# Side-chain substitutions in a minibinder against a bacterial hydrolase

The target is a bacterial alpha/beta hydrolase family protein.

Target sequence: MWLAGFSFGSYISIAHARQLDAAALISVAPPVGRWPFDALALPGCPWLVVQGENDEVVDPQAVFDFVERLESKPVLIRMPDTGHFFHRRLMDLRGAVRHAIRGWLPPPREVT

Starting minibinder: RSILDAMAPIPPPPASERRRVRRVGPAVVIDFGSGADGRRARVDVAPLPGAPPLSPRDARRVERLARLLAAAIRERPSAPAEERRFVFFF

A model of the two together, with the target as the first chain:
Amino acid sequence: MWLAGFSFGSYISIAHARQLDAAALISVAPPVGRWPFDALALPGCPWLVVQGENDEVVDPQAVFDFVERLESKPVLIRMPDTGHFFHRRLMDLRGAVRHAIRGWLPPPREVT
Amino acid sequence: RSILDAMAPIPPPPASERRRVRRVGPAVVIDFGSGADGRRARVDVAPLPGAPPLSPRDARRVERLARLLAAAIRERPSAPAEERRFVFFF
């Protein structure tokens, strides 16, 4: 199972990634300054973070600083000229995400 | 009120189309089917209690983002044929 979250959903998805046995995690516009991301258990799977550099809701620098503090860092995609909802940037987002995950392992097999 | 309430059930695509987007309660499930490539993926979009409310316009943008992520995951060359689940929270 692949797991993703947008905004507040990214906080929840990170918090539950181990419990849900996520094979991969994608966090979009995580609101680092609003919830205690530093208190979360790190996911044990490949992890991608995507953040617009002109996000009007989430402080981008707080996201970048959070990623920098991690011992085991996610892949970080910083998108220039991009706001919180990726308006007019969704195709750029698709291309960047496709490139970042193209070598990632397939999701876990079904159980016997 | 949640983003998923504004996304009332989506009618099924034509029978010739193997990839489907359908609404299952508060979640959006994208089933890529087993079509000619034999690949499958499922996207569940779950509402979160306490999530900030979104306008209908922003809700549609988030749904589009979820579908785009699901497509990127499916397009991986190594994606196997088994049904997969992609769960998206917002």

All structures and binding outcomes described here were computed, not measured.

## The binder's loops and second helix

In round 1, our calculations indicated that Leu54 to Ala disfavored complex formation. This binder loop residue had rested against the target's Phe85, and a methyl group was probably too short to cover that ring. The variant could not be placed reliably on the target, and the starting design remained the reference, the best design so far.

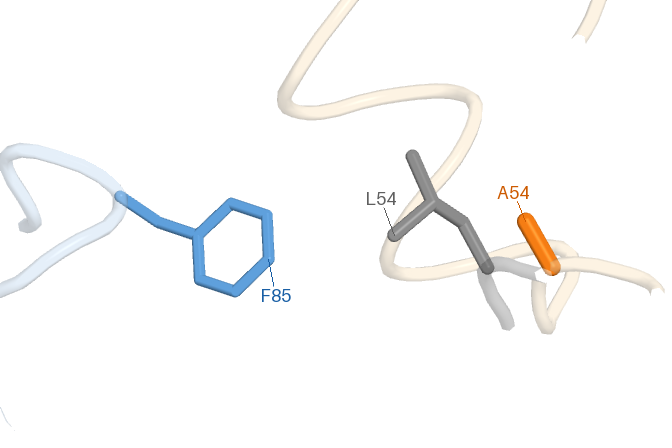
Leu54 to Ala beside target Phe85, with the old side chain gray, the new one orange and target residues blue. These views use one predicted model apiece and draw its polar contacts as dashes; only those that persist from model to model count as bonds in the text.

Round 2 combined Leu48 to Ile with Leu65 to Val, and the computed result was weaker binding. Loop residue Leu48 had touched target Phe8 and Ile12, while Leu65, in helix 2, lay among target Val28, Phe86, Leu90 and Leu93. Both replacements branch close to the backbone, and valine may have fallen short of that hydrophobic pocket. With no dependable model of the complex, neither substitution could be singled out, and both were dropped.

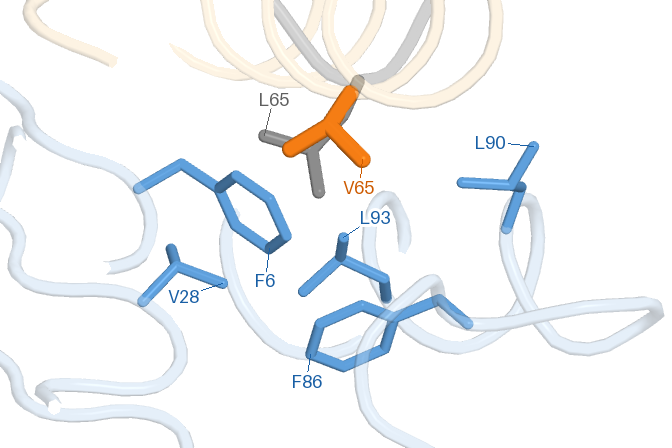
Leu65 to Val among target Phe6, Val28, Phe86, Leu90 and Leu93.

Under Ile73 to Arg and Arg84 to Pro, in round 3, predicted binding was far worse. Ile73, in helix 2, had met target Trp2, and Arg84, in strand 4, had met target Pro107. The binding mode became uncertain. A charge at a hydrophobic contact could have been responsible, as could proline, which restricts the backbone and lacks an amide hydrogen. The reference stood.

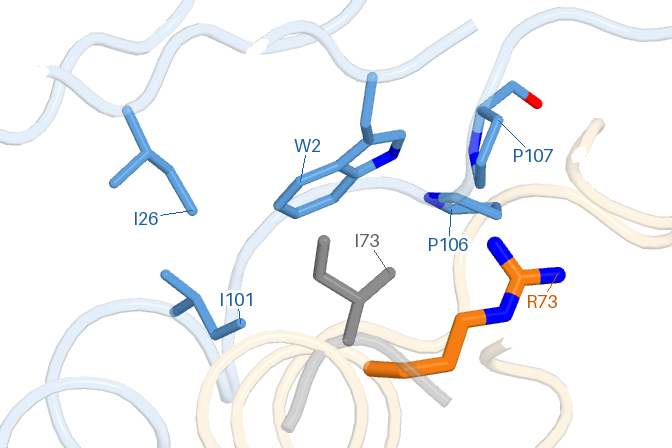
Ile73 to Arg, laid onto the earlier design's pose, near target Trp2, Ile26, Ile101, Pro106 and Pro107.

In round 4, Arg76 to Met with Arg85 to Leu was predicted to hinder binding. Loop residue Arg76 had lain against target Trp2 and Ile101 and hydrogen-bonded to the backbone of Trp104, a bond methionine's side chain cannot donate. Arg85, in strand 4, had touched target Met1 and paired with Trp2 through its backbone, which leucine could in principle still do. No trustworthy pose emerged to distinguish their effects, and neither was kept.

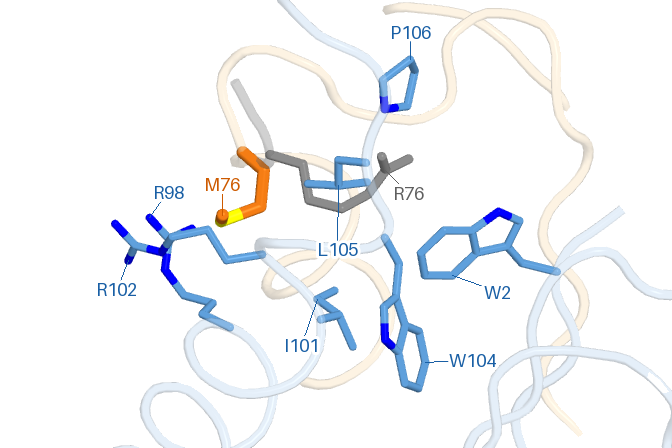
Arg76 to Met near target Trp2, Arg98, Ile101, Arg102, Trp104, Leu105 and Pro106.

## The hydrophobic core and its surroundings

In the round 5 variant, carrying Leu65 to Met and Phe86 to Leu, the modelled interaction was strengthened. Met65 retained leucine's pocket contacts and also reached target Phe6, plausibly because its chain is longer and more flexible. In the binder's strand 4, Leu86 stayed on target Trp2 but exchanged Ala4 for Leu3. The gain belonged to the pair, and this variant became the reference.

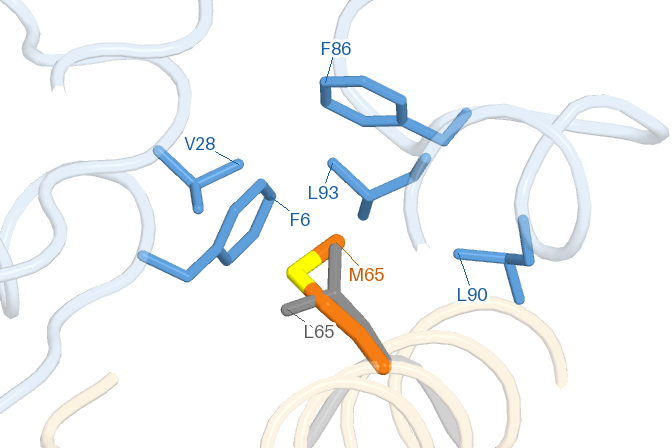
Leu65 to Met among target Phe6, Val28, Phe86, Leu90 and Leu93.

Round 6 modified the binder through Gly35 to Asp, and its predicted affinity held roughly steady. Neither residue made lasting contact with the target from this loop, so the added charge presumably had little to act on. The substitution was not adopted.

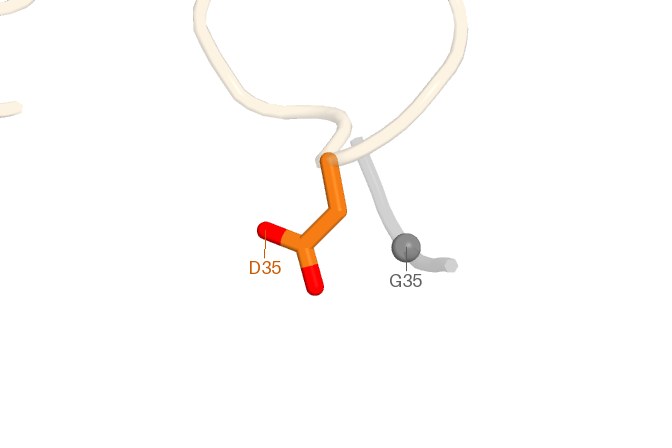
Gly35 to Asp, with the old binder laid onto the new pose and no target residue close enough to draw.

For round 7, calculations indicated that Arg61 to Tyr with Val62 to Leu, both in helix 2, was about neutral toward complex formation. Tyrosine still lay against target His87 and Leu90, but hydrogen-bonded to the backbone of Phe85 instead of to His87. Leu62 kept target Phe6 and lost Phe85. The binder's loop also gave up contacts with target Phe8 and Phe85, while its helix gained others with Leu93 and Val97. These shifts may have cancelled, and the reference was unchanged.

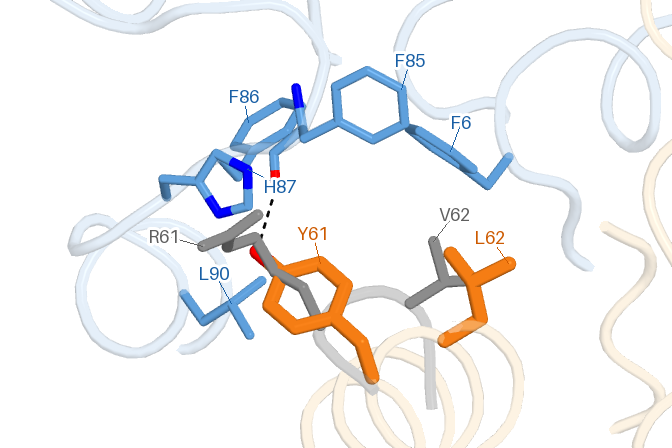
Arg61 to Tyr and Val62 to Leu near target Phe6, Phe85, Phe86, His87 and Leu90.

Round 8 paired Leu69 to Ala with Phe88 to Leu, for which much weaker binding was computed. Leu69, in helix 2, had touched target Val97, and Phe88, in strand 4, had covered target Ala4 and Phe6. Shrinking both probably left the core underfilled, although the complex was too uncertain to show this. The pair was discarded.

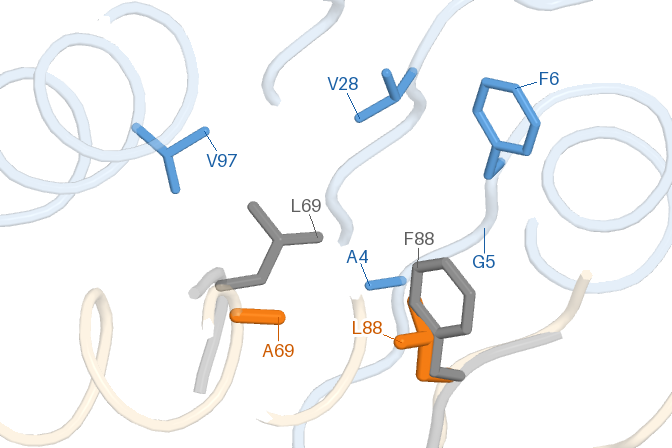
Phe88 to Leu and Leu69 to Ala near target Ala4, Gly5, Phe6, Val28 and Val97.

Under Ala46 to Ile and Ile73 to Leu, in round 9, predicted binding was better. Position 46, in strand 3, had no persistent target contact before or after, and Leu73 touched target Trp2 and Ile101 just as isoleucine had. These contacts did not explain the gain. Farther away, binder Ile3 newly met target Ile12 and His16, and binder Met7 met target Met1, suggesting an indirect adjustment. Both substitutions entered the reference.

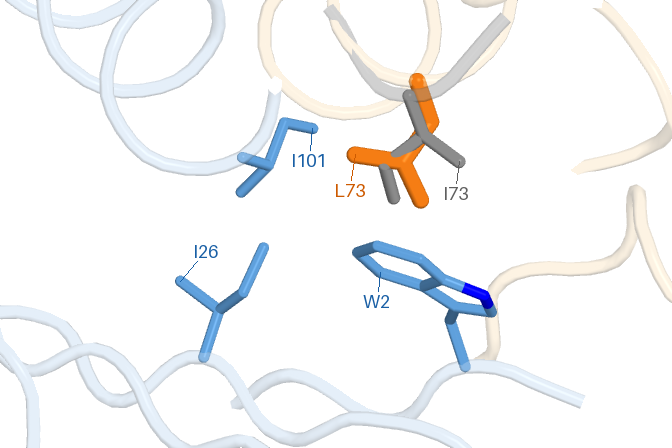
Ile73 to Leu beside target Trp2, Ile26 and Ile101.

In round 10, Met65 to Phe with Phe88 to Tyr was predicted to hinder binding severely, and no credible pose was found. A rigid ring may have crowded the pocket that methionine occupied between target Phe6, Val28, Phe86, Leu90 and Leu93. Alternatively, tyrosine's hydroxyl may have lacked a partner near target Ala4 and Phe6. The reference kept Met65 and Phe88.

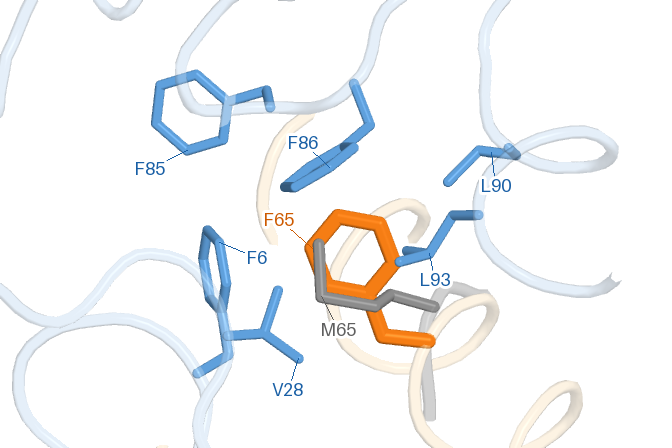
Met65 to Phe among target Phe6, Val28, Phe85, Phe86, Leu90 and Leu93.

## Along helix 2 and the following loop

In the Arg76 to Gln variant of round 11, the modelled interaction was strengthened. Arginine had touched target Trp2 and Ile101 and hydrogen-bonded to the backbone of Ile101 and Trp104. Glutamine bonded instead to the backbone of Arg98 and nestled against Ile101 and Leu105. A shorter, neutral hydrogen-bond donor may have better suited a region containing target Arg98 and Arg102. This became the reference.

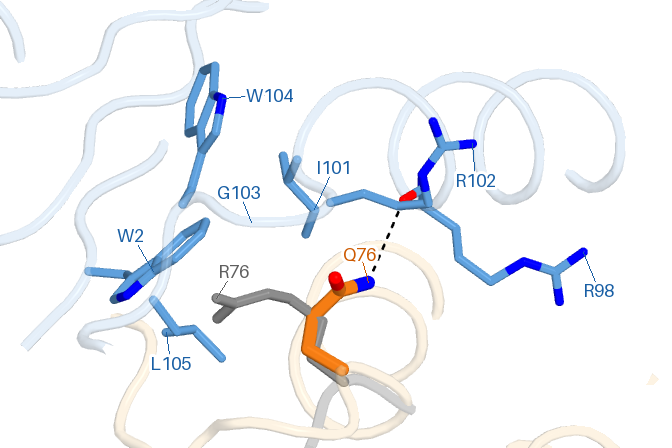
Arg76 to Gln near target Trp2, Arg98, Ile101, Arg102, Gly103, Trp104 and Leu105.

Round 12 modified the binder through Ala59 to Leu and Glu82 to Asp, and its predicted affinity fell. Position 59, in helix 2, made no sustained target contact with either side chain. In the loop, Asp82 merely grazed target Arg109, where glutamate had held no regular contact. The contacts offered no clear cause, and both substitutions were left behind.

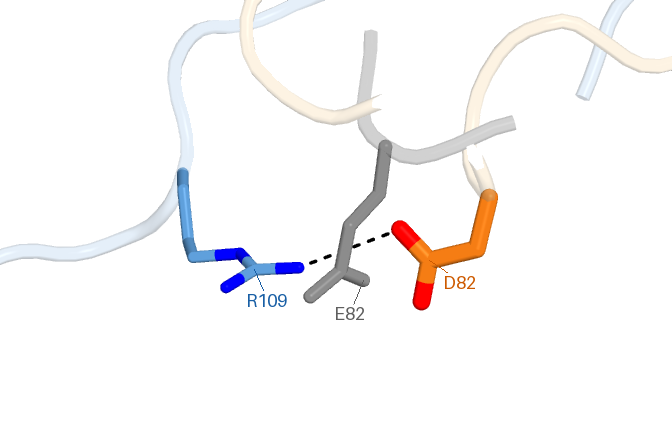
Glu82 to Asp beside target Arg109.

For round 13, calculations indicated that Met65 to Leu with Gln76 to Arg, restoring both starting residues, disfavored complex formation. Leu65 no longer reached target Phe6 or Phe86. Arg76 retained target Leu105 but lost Ile101 and the hydrogen bond to the Arg98 backbone. This agreed with rounds 5 and 11, though it did not apportion the loss. Met65 and Gln76 stayed.

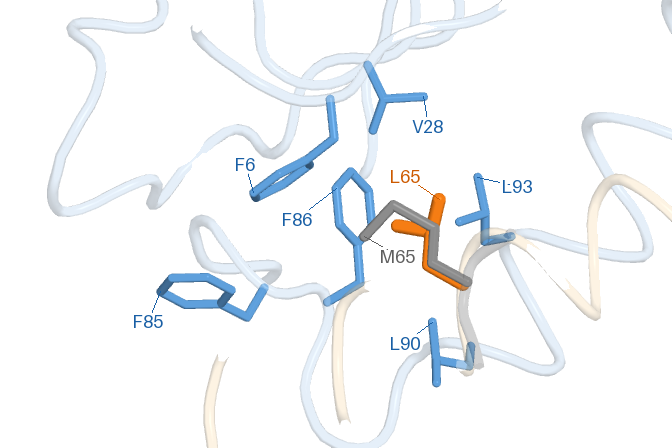
Met65 to Leu among target Phe6, Val28, Phe85, Phe86, Leu90 and Leu93.

Round 14 tested Arg61 to Lys, and the computed binding was much weaker. Lysine preserved the charge and the hydrogen bond to target His87, but no longer packed against that residue. Binder Pro52 also lost target Trp35. Arginine and the tyrosine of round 7 both offer a flat group and both lay against His87, so shape may have mattered more than charge. Arg61 was retained.

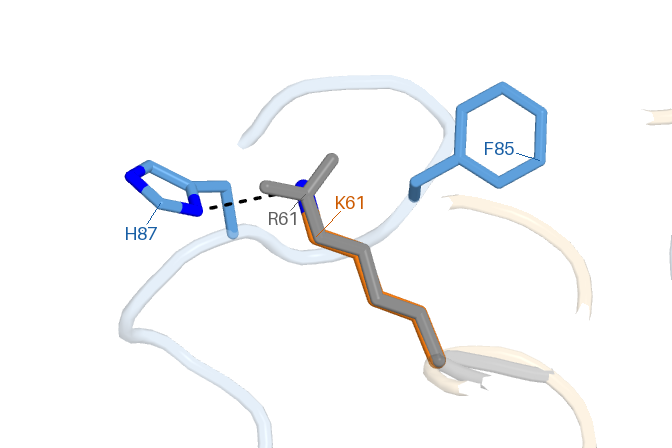
Arg61 to Lys beside target Phe85 and His87.

Under Ala72 to Leu and Phe90 to Met, in round 15, predicted binding was worse. In helix 2, Leu72 added target Arg94 to alanine's contacts with Val97 and Arg98, but binder Leu68 lost target Met91 and Arg94, and binder Leu69 lost target Leu93. At the end of strand 4, Met90 only brushed target Phe6, on which phenylalanine had rested. A displaced helix or the missing ring may have outweighed new contacts near the binder's N-terminus. Neither substitution was carried forward.

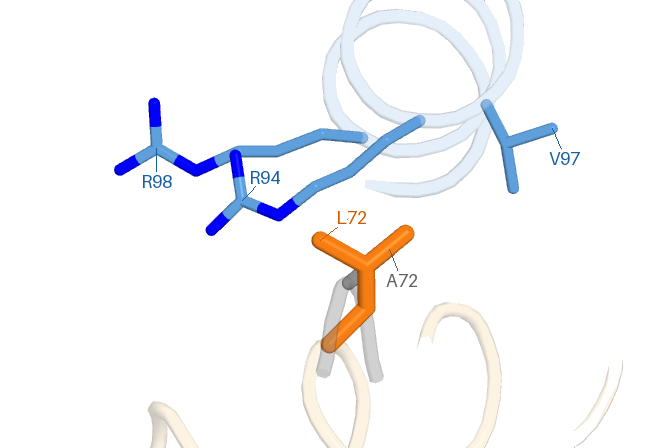
Ala72 to Leu beside target Arg94, Val97 and Arg98.

## The paired strands

In round 16, Leu86 to Ser was predicted to hinder binding greatly. Leucine had covered target Trp2 and Leu3, whereas the small, polar serine scarcely reached Trp2. The effects spread: binder Met65 lost target Val28, Gln76 lost its hydrogen bond, and Phe90 left target Phe6. Hydrophobic bulk here, supplied earlier by phenylalanine, seemed to brace the wider interface. The reference kept Leu86.

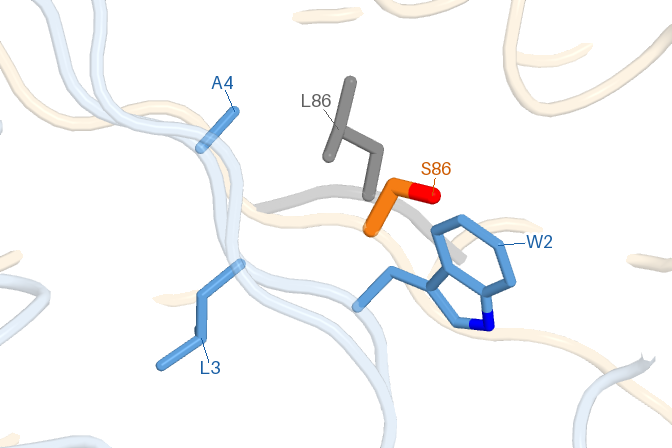
Leu86 to Ser beside target Trp2, Leu3 and Ala4.

In the round 17 variant, with Phe88 to Trp and Phe89 to Asn, the modelled interaction was sharply weakened and the pose was unreliable. Phe88 had lain on target Ala4 and Phe6. Phe89 had paired with those residues through its backbone while its ring met target Gly9 and Ser13. Tryptophan may have been too large, or asparagine too polar and too poor a strand former. Both were rejected.

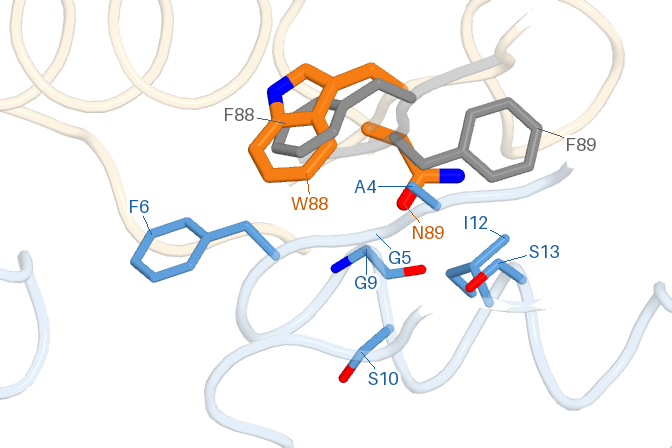
Phe89 to Asn and Phe88 to Trp near target Ala4, Gly5, Phe6, Gly9, Ser10, Ile12 and Ser13.

## What the target wants from a binder

The best design was the round 11 reference, carrying Ile46, Met65, Leu73, Gln76 and Leu86. It was predicted to bind far better than the starting design, with a confidently modelled interface.

Final minibinder: RSILDAMAPIPPPPASERRRVRRVGPAVVIDFGSGADGRRARVDVIPLPGAPPLSPRDARRVERMARLLAAALREQPSAPAEERRLVFFF

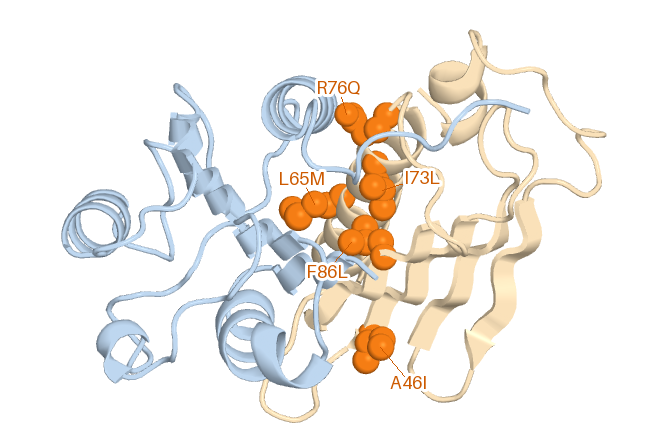
The whole final complex, with the target pale blue, the binder pale orange and side chains that differ from the start as orange spheres.

The predictions favored a binder strand that paired with the target's Trp2, Ala4 and Phe6 through the backbones of residues 85, 87 and 89. It carried a substantial hydrophobic side chain at 86 and phenylalanines at 88 to 90, although those rings were only changed alongside other residues.

Beside it, the favored binder helix placed flexible Met65 in the pocket around target Phe6, Val28 and Phe86. Leu68, Leu69 and Ala72 lined the target's helix, Leu73 covered Trp2, and Glu75 formed salt bridges with Arg94 and Arg98. At the edges, the calculations preferred binder Leu54 against target Phe85, a flat side chain such as Arg61 against target His87, and neutral Gln76 bonded to the target's backbone.

The clearest predicted things to avoid were alanine at 54, lysine at 61 and serine at 86, each tested alone. Paired substitutions suggested, less directly, avoiding valine or phenylalanine at 65, charge at 73, proline at 84 and any resizing of Phe88.